Designing an antibody against a Clostridium heavy-metal-associated domain

How can an antibody grip a small surface where greasy side chains, charges and exposed backbone lie side by side? Covering a hydrophobic group can pay, but covering a polar one takes away its water, so the binder must offer a partner in return. That is the problem posed by this heavy-metal-associated domain-containing protein from Clostridium.

Target sequence: MKMKIFVGGMNCFHCVDCVSEALTDIGAKDVDVSYIKSFATIEIADDTTDKVIKSAIEDAGYEVLGLEQN

Starting antibody Fv: VH: EVQLQQSGPGLVKPSQTLSLTCAISGDSVSNSNLIWNWIRQSPSRGLEWLGRTLIESISYNDYAVSVKSRITINPDTSKNQFSLQLNSVTPEDTAVYYCARVETDDDDPNGPYPYDVWGQGTMVTVSS VL: QAVVTQPASVSGSPGQSITISCTGTSSDVRYDDYFSWYQQHPGKAPKLIIYENSKRPSGISYRFSGSKSGNTASLTISGLQAEDEANYYCSSRYYPDSFGGGTKVTVL

Computed backbone of the complex, before any changes:
């Protein structure tokens, strides 16, 4: 499934790498992160829960502001 | 021609809320390729980014850590403007406040997004 | 601490060229950095004069030029004129929410 994740607290270019790694570590593919637009888009397994995504982002030190399945 | 026109009071008492408005002409606050920012400038801190708002499928705001507990930025699509509210102000919040636009490109999500349009600035003094 | 560093002031005589440096603290050489420059006259808002290291927005004089080497950007003003007396700020895309401390240009 395709997901858009709104991420708060990305305030430098290094944040792109940190968020990308956190999402890749939970099995996300095609990870695309925009720090200025404050979201990431991913392809991930259909059985992935919102809690798993939220935990990955929060453990990296960021905030989940919203999730959209597209 | 894109223009940003600021309005709001220039004198605010300590502990009160600073409120400013930025009216947009020549663009739309709801354009998802545009990001709307508040920046302030003081002699002691220089230019300091405060936060931004973006309208996608949801309205999103990102705020500087230094003010995150006190700041709100609200877009208003019906008036084509966006606002700044800063609660519990102190004299350290005395500054010239600017609104500013960033234009983005979906094909380059981390491109070099300069602040290409600025409002005229609003001098805000926080004093008893 | 500023994440980009500029000299506090630079001066020159009319007709000369001056250069303002802007040094980032970035250690990540895997990504190209892009610097932007803003001009601010007293009592006025900042104005974008250079983006992507060396590009000028429409309406900006060719006397303003930018370059980058490593993590240091340079703004050069050729044919210095009285109207160039202003503060100049840089920013780096590595820290898009930060500005340099500014450089006061004085025309002697």
């Amino acid at each position: 499934m395709k997901m858009k994740i709104f991420v708060g607290g990305m305030n430098c270019f290094h944040c792109v790498d940190c968020v990308s790694e956190a999402l890749t570590d939970i099995g996300a593919k095609d990870v695309d992160v925009s720090y200025i637009k404050s979201f990431a888009t991913i392809e991930i397994a259909d059985d992935t829960t919102d809690k798993v995504i939220k935990s990955a982002i929060e453990d990296a030190g960021y905030e989940v502001l919203g999730l959209e399945q597209n | 021609e894109v223009q940003l026109q600021q309005s709001g009071p220039g004198l605010v008492k300590p502990s009160q809320t600073l409120s400013l408005t930025c009216a947009i002409s020549g663009d739309s606050v709801s354009n998802s390729n545009l990001i709307w920012n508040w920046i302030r400038q003081s002699p002691s801190r220089g230019l300091e980014w405060l936060g931004r708002t973006l309208i996608e499928s949801i309205s999103y705001n990102d705020y500087a850590v230094s003010v995150k507990s006190r700041i709100t930025i609200n877009p208003d699509t019906s008036k084509n403007q966006f606002s700044l509210q800063l609660n519990s102000v102190t004299p350290e919040d005395t500054a010239v406040y600017y609104c500013a636009r960033v234009e983005t490109d979906d094909d380059d999500p981390n491109g070099p997004y300069p602040y290409d349009v600025w409002g005229q600035g609003t001098m805000v003094t926080v004093s008893s | 601490q500023a994440v980009v560093t500029q000299p506090a002031s630079v001066s020159g005589s009319p007709g000369q060229s001056i250069t303002i440096s802007c040094t980032g603290t970035s250690s990540d050489v895997r990504y190209d950095d892009y610097f932007s420059w803003y001009q601010q006259h007293p009592g006025k808002a900042p104005k974008l004069i250079i983006y992507e290291n060396s590009k000028r927005p429409s309406g900006i004089s060719y006397r303003f030029s930018g370059s980058k080497s490593g993590n240091t950007a340079s703004l050069t003003i050729s044919g210095l004129q009285a109207e160039d007396e202003a503060n100049y700020y840089c920013s780096s895309r590595y820290y898009p929410d930060s500005f340099g401390g500014g450089t006061k240009v004085t025309v002697l």

Residues are numbered sequentially along each chain, not by an antibody scheme. Binder residues are marked heavy-chain or light-chain. Every structure here is computed, and every binding outcome is inferred from those structures without measurement. Each design is compared with the parent sequence, meaning the best one so far.

Q: Do heavy-chain L54I in CDR-H2 and light-chain P96A in CDR-L3 together gain or lose predicted affinity?

A: They gain it, and this design becomes the parent sequence. Heavy-chain I54 rests against target K37 as leucine did, and light-chain A96 keeps the contact with target Y35. Removing proline frees a backbone NH and may relax the loop, but the unchanged contacts cannot say which substitution helps.

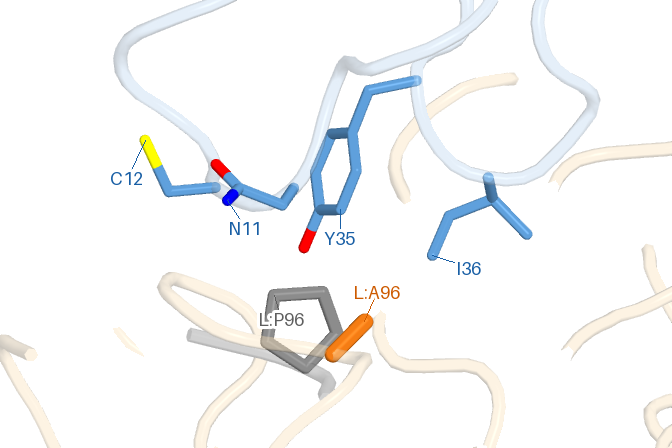
Light-chain P96A near target N11, C12, Y35 and I36, with the old side chain gray, the new one orange and target residues blue. Here and below, any dashes link polar atoms that lie close in one sampled model; the text follows the consensus of the predictions, so the two can differ.

Q: Are light-chain R93F and D97Q, both in CDR-L3, likely to harm binding?

A: No, the pair is predicted to be beneficial and is carried forward. Light-chain R93 lay against target F13, whereas F93 also reaches Y35 and I36, keeping its backbone hydrogen bond to Y35. Light-chain Q97 settles against target N11, which aspartate only grazed. Heavy-chain R52 and light-chain A96 gain hydrogen bonds, while light-chain R30 loses its salt bridge to target D17. Shedding charge beside a hydrophobic patch may help, though neither substitution is tested alone.

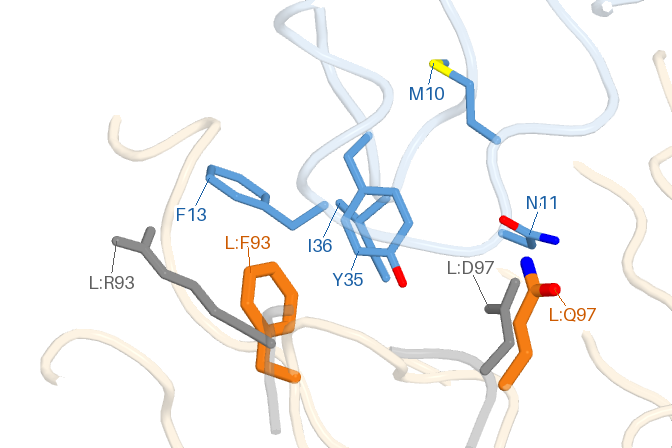
Light-chain R93F and D97Q with target M10, N11, F13, Y35 and I36.

Q: Does heavy-chain Y60F in CDR-H2 disrupt association with the target?

A: Yes, predicted association is weaker, so the parent sequence stays. The ring still lies against target F6, S38 and L65, but the hydrogen bond to the backbone of target K37 disappears with the hydroxyl. That bond probably matters, and a new one from heavy-chain N33 to K37 does not make up for it.

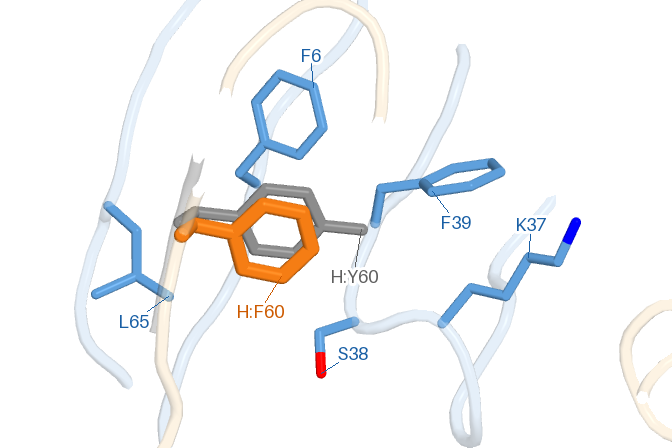
Heavy-chain Y60F among target F6, K37, S38, F39 and L65.

Q: Do heavy-chain S57L in CDR-H2 and D106Q in CDR-H3 favour or disfavour binding?

A: They disfavour it in the model and are dropped. Heavy-chain L57 touches target E68 but cannot hydrogen-bond to it as serine did, and heavy-chain Q106 gives up the salt bridge to target K37. Nearby, heavy-chain I58 leaves target F6, and heavy-chain Y60 trades its bond to the K37 backbone for one to E68. Either substitution could be costly.

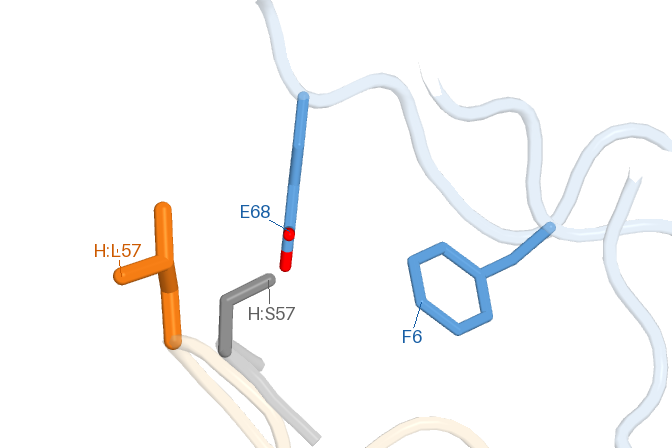
Heavy-chain S57L beside target F6 and E68.

Q: With heavy-chain N110Y in CDR-H3 and light-chain D28W in CDR-L1, would the binder hold on more firmly?

A: No, it is expected to hold about as firmly as before, and the parent sequence stands. Heavy-chain N110 touched target F13, but tyrosine finds no lasting partner. Light-chain W28 meets target H14 just as aspartate did. The larger rings reach nothing new.

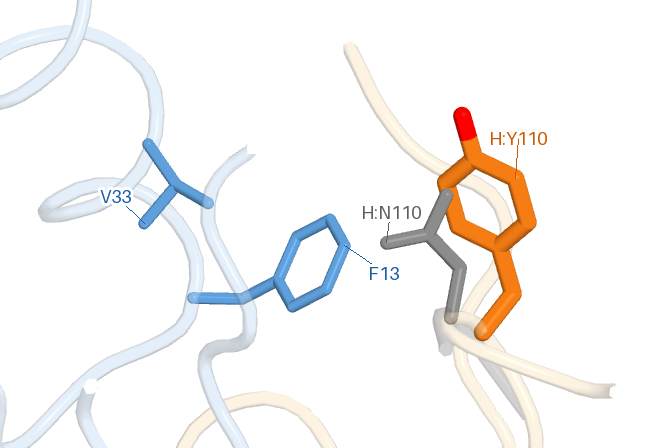
Heavy-chain N110Y near target F13 and V33.

Q: Does a design with heavy-chain E56Q in CDR-H2 and Y113R in CDR-H3 gain or lose affinity?

A: Neither; predicted affinity is about unchanged, and the pair is not kept. Heavy-chain Q56 stays against target F6 but loses the salt bridges to K4 and K37, and heavy-chain R113 abandons tyrosine's contact with target I36. Exposed salt bridges often yield little because water competes for the charges, and a new hydrogen bond from heavy-chain N33 to K37 may compensate.

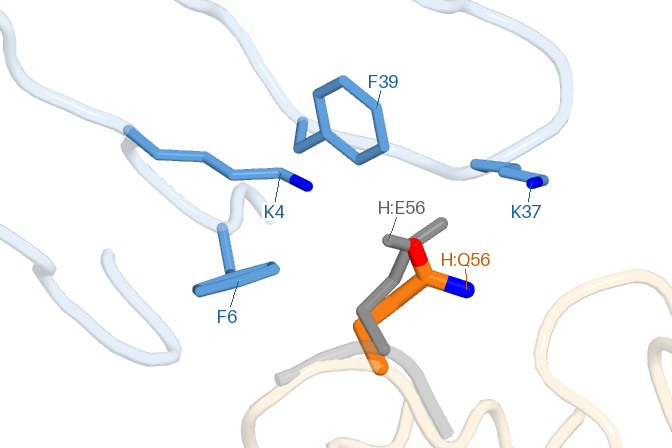
Heavy-chain E56Q with target K4, F6, K37 and F39.

Q: Is light-chain R30Q in CDR-L1 likely to be harmful?

A: No, it is predicted to be neutral and is set aside. In this parent sequence the arginine has no persistent target contact, and glutamine only brushes target H14. There seems to be little to lose or gain.

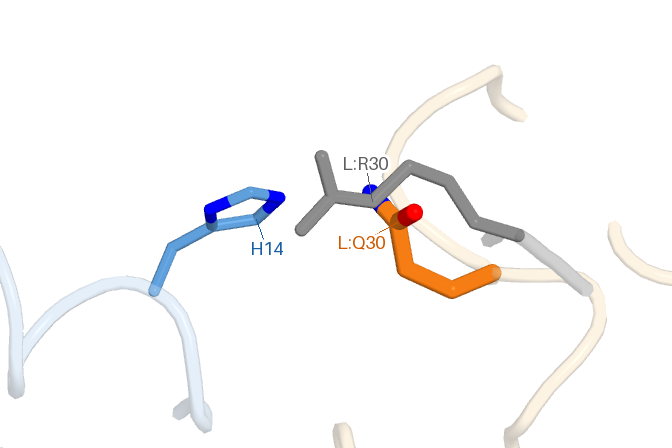
Light-chain R30Q near target H14.

Q: Does heavy-chain S57R in CDR-H2 disrupt association?

A: Yes, modelled association suffers, and serine stays. Arginine might seem a natural partner for target E68, yet it only leans against it, forming no salt bridge and losing serine's hydrogen bond. Heavy-chain I58 and Y60 shift just as they did in the design containing S57L. The shared pattern suggests that a bulky residue here displaces the loop, whatever its charge.

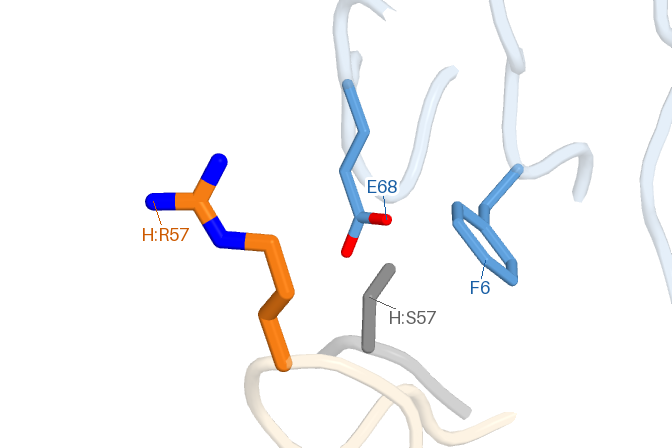
Heavy-chain S57R beside target F6 and E68.

Q: Does light-chain Y94R in CDR-L3 favour or disfavour binding?

A: It does neither in the prediction, so tyrosine remains. Arginine still lies against target F13 and keeps the backbone-to-backbone hydrogen bond with it, though contact with H14 and a backbone bond to Y35 are lost. The hold on F13 may be what counts, and it does not seem to need a ring.

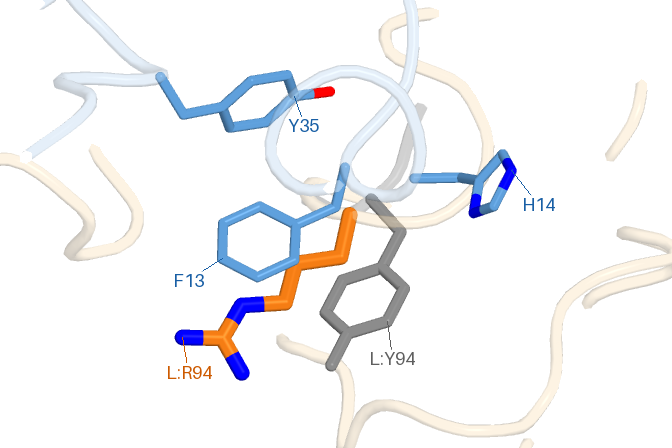
Light-chain Y94R with target F13, H14 and Y35.

Q: Would heavy-chain P114T in CDR-H3 make the binder hold the target more firmly?

A: Yes, a firmer hold is predicted, and this becomes the parent sequence. Neither residue makes lasting contact with the target, and heavy-chain R52 and Y60 even lose touch with target S38. The contacts do not explain the gain, although replacing proline could change how the loop sits.

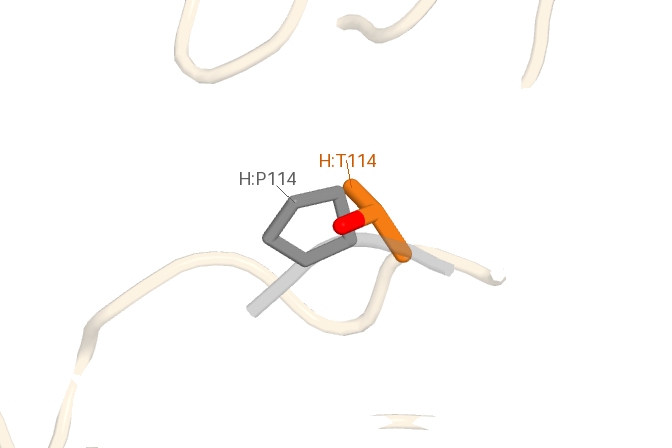
Heavy-chain P114T, with no target residue close enough to be drawn.

Q: Does light-chain A96F in CDR-L3 gain or lose affinity?

A: Neither; computed affinity is much the same, and alanine stays. Phenylalanine lies against target Y35, but the backbone hydrogen bond that alanine made to that residue is gone. Added packing may simply offset the lost bond.

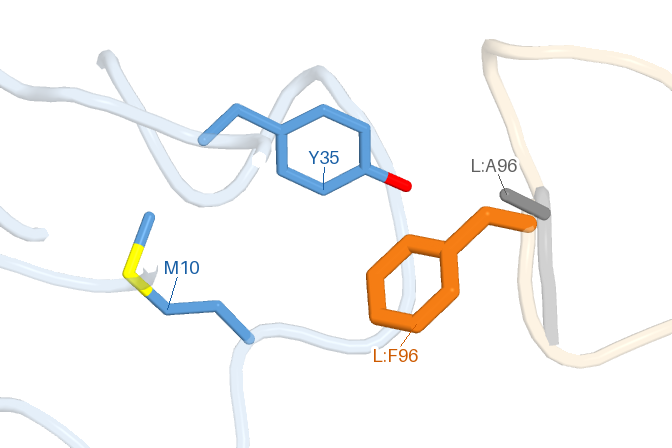
Light-chain A96F near target M10 and Y35.

Q: Are heavy-chain T104Y and G111D, both in CDR-H3, likely to be harmful?

A: Yes, harm is predicted, and both are discarded. Heavy-chain Y104 touches target I36 and K37 as threonine did, and heavy-chain D111, like glycine, only skims I36. The contacts offer no explanation. Crowding, a charge beside a hydrophobic side chain or lost glycine flexibility could each contribute.

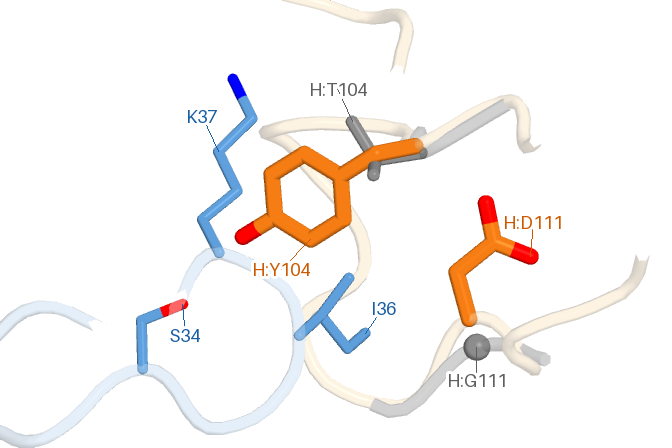
Heavy-chain T104Y and G111D with target S34, I36 and K37.

Q: Do heavy-chain I58P in CDR-H2 and light-chain Y95H in CDR-L3 disrupt association?

A: Yes, predicted association is severely disrupted, and the parent sequence stands. Heavy-chain I58 covered target F6 and G66, whereas proline hardly reaches E68, and neighbouring heavy-chain S57 loses its hydrogen bond to E68. Light-chain H95 only grazes target C12, where tyrosine sat snugly. Packing loosens in separate parts of the site, so the blame cannot be divided.

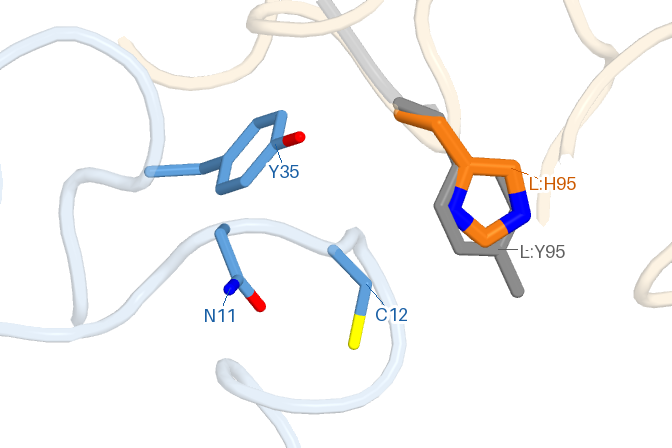
Light-chain Y95H near target N11, C12 and Y35.

Q: Does light-chain F93T in CDR-L3 favour or disfavour binding?

A: It favours binding in the model and joins the parent sequence. Threonine gives up the ring's contacts with target F13, Y35 and I36 but keeps the backbone hydrogen bond to Y35. Meanwhile heavy-chain P109 comes to rest on target S34 and forms backbone-to-backbone hydrogen bonds with Y35 and I36. The smaller side chain plausibly makes room for CDR-H3, and this pairing appears to outweigh the lost packing.

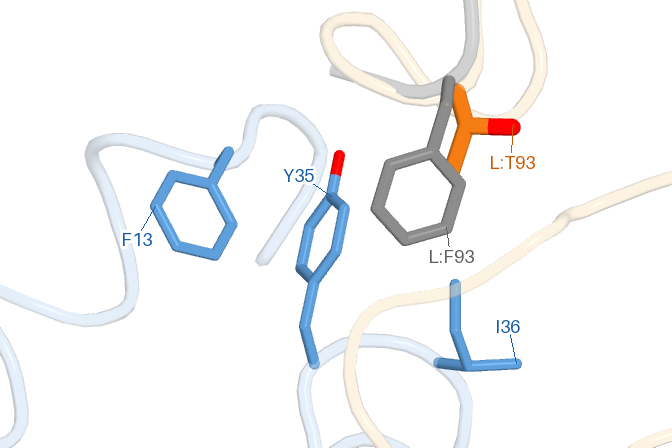
Light-chain F93T with target F13, Y35 and I36.

Q: With heavy-chain N61H in CDR-H2 and light-chain Y31R in CDR-L1, would the binder hold on more firmly?

A: No, it is expected to hold less firmly, so neither is kept. Heavy-chain position 61 only brushes target L65 either way. Light-chain Y31 lay against target F13, but arginine finds no stable partner, and light-chain Y94 loses target C12. The lost aromatic contact is the likelier cause, though it is not isolated.

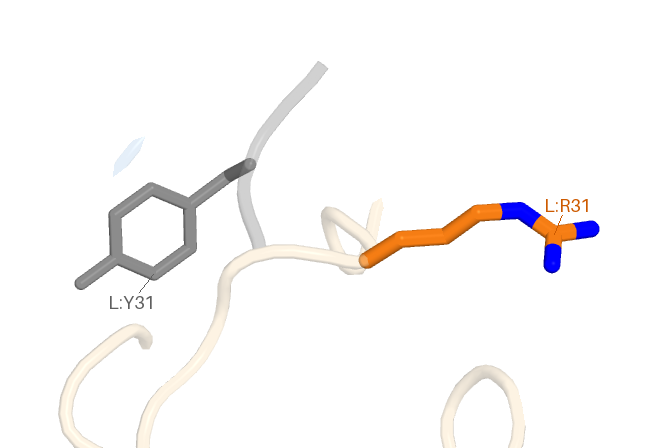
Light-chain Y31R, with the old binder laid onto the new pose and no target residue close enough to be drawn.

Q: Does light-chain A96R in CDR-L3 gain or lose affinity?

A: Neither; predicted affinity holds about level, and alanine stays. Arginine preserves the contacts with target Y35 and adds hydrogen bonds to the backbone of M10 and N11, while light-chain Y95 loses target C12. That loss, or the cost of stripping water from arginine, may cancel the new bonds.

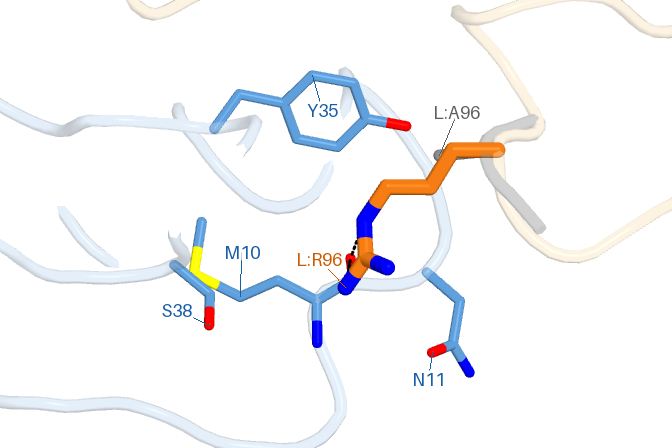
Light-chain A96R with target M10, N11, Y35 and S38.

Q: Is heavy-chain S32G in CDR-H1 likely to be harmful?

A: No, it is predicted to be neutral, and the parent sequence is unchanged. This position hydrogen-bonds to target K37 through its backbone, which glycine does too. The serine side chain therefore seems dispensable.

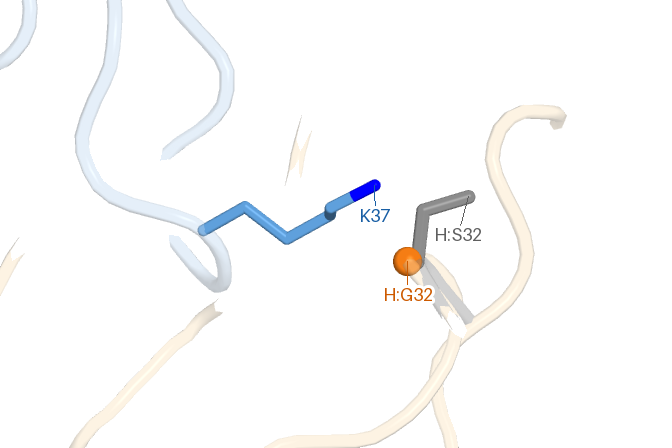
Heavy-chain S32G beside target K37.

Q: Do heavy-chain G111P and Y113M, both in CDR-H3, disrupt association?

A: Yes, modelled association is much weaker, and the pair is dropped. Heavy-chain P111 presses closer to target I36 than glycine did, and heavy-chain M113 keeps tyrosine's contact there. However, heavy-chain P109 loses its backbone pairing with target Y35 and I36, and the loop bonds to V33 and S34 instead. A rigid proline may have reshaped the loop, though methionine could share the blame.

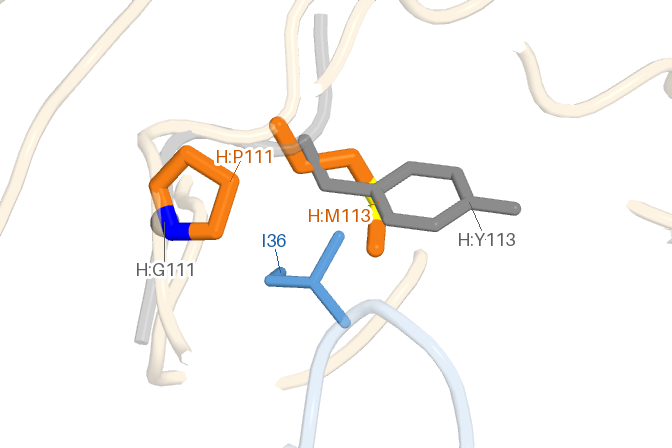
Heavy-chain G111P and Y113M beside target I36.

The best design overall is the one completed by light-chain F93T. Relative to the start, it carries heavy-chain L54I and P114T and light-chain R93T, P96A and D97Q. It is predicted to bind far better, with a confidently modelled interface.

Final sequence: VH: EVQLQQSGPGLVKPSQTLSLTCAISGDSVSNSNLIWNWIRQSPSRGLEWLGRTIIESISYNDYAVSVKSRITINPDTSKNQFSLQLNSVTPEDTAVYYCARVETDDDDPNGPYTYDVWGQGTMVTVSS VL: QAVVTQPASVSGSPGQSITISCTGTSSDVRYDDYFSWYQQHPGKAPKLIIYENSKRPSGISYRFSGSKSGNTASLTISGLQAEDEANYYCSSTYYAQSFGGGTKVTVL

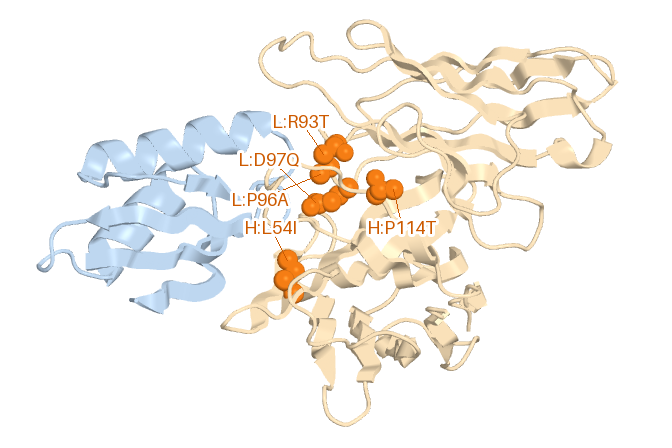
The whole final complex, with the target pale blue, the binder pale orange and side chains that differ from the start as orange spheres.

What does this target want from a binder? The predictions favour backbone pairing with target Y35 and I36, supplied by heavy-chain P109 and CDR-L3, with a small residue such as threonine at light-chain 93. Around target F6 and E68, they favour a small hydrogen-bonding serine at heavy-chain 57 and tyrosine with its hydroxyl at heavy-chain 60. On evidence from paired substitutions, they also favour hydrophobic isoleucine at heavy-chain 58, glycine at heavy-chain 111, and tyrosines at light-chain 31 and 95 against target F13 and C12.

Heavy-chain E56 and D106 offer acidic partners to target K37, although the charge at 56 appears negotiable. Heavy-chain 32 and light-chain 30, 94 and 96 tolerate the changes tried. The predictions argue against bulk at heavy-chain 57, against removing the hydroxyl at heavy-chain 60 and, less certainly, against proline at heavy-chain 58 or 111. Above all, they favour side chains that let the loops meet the target's backbone over those that merely add contacts.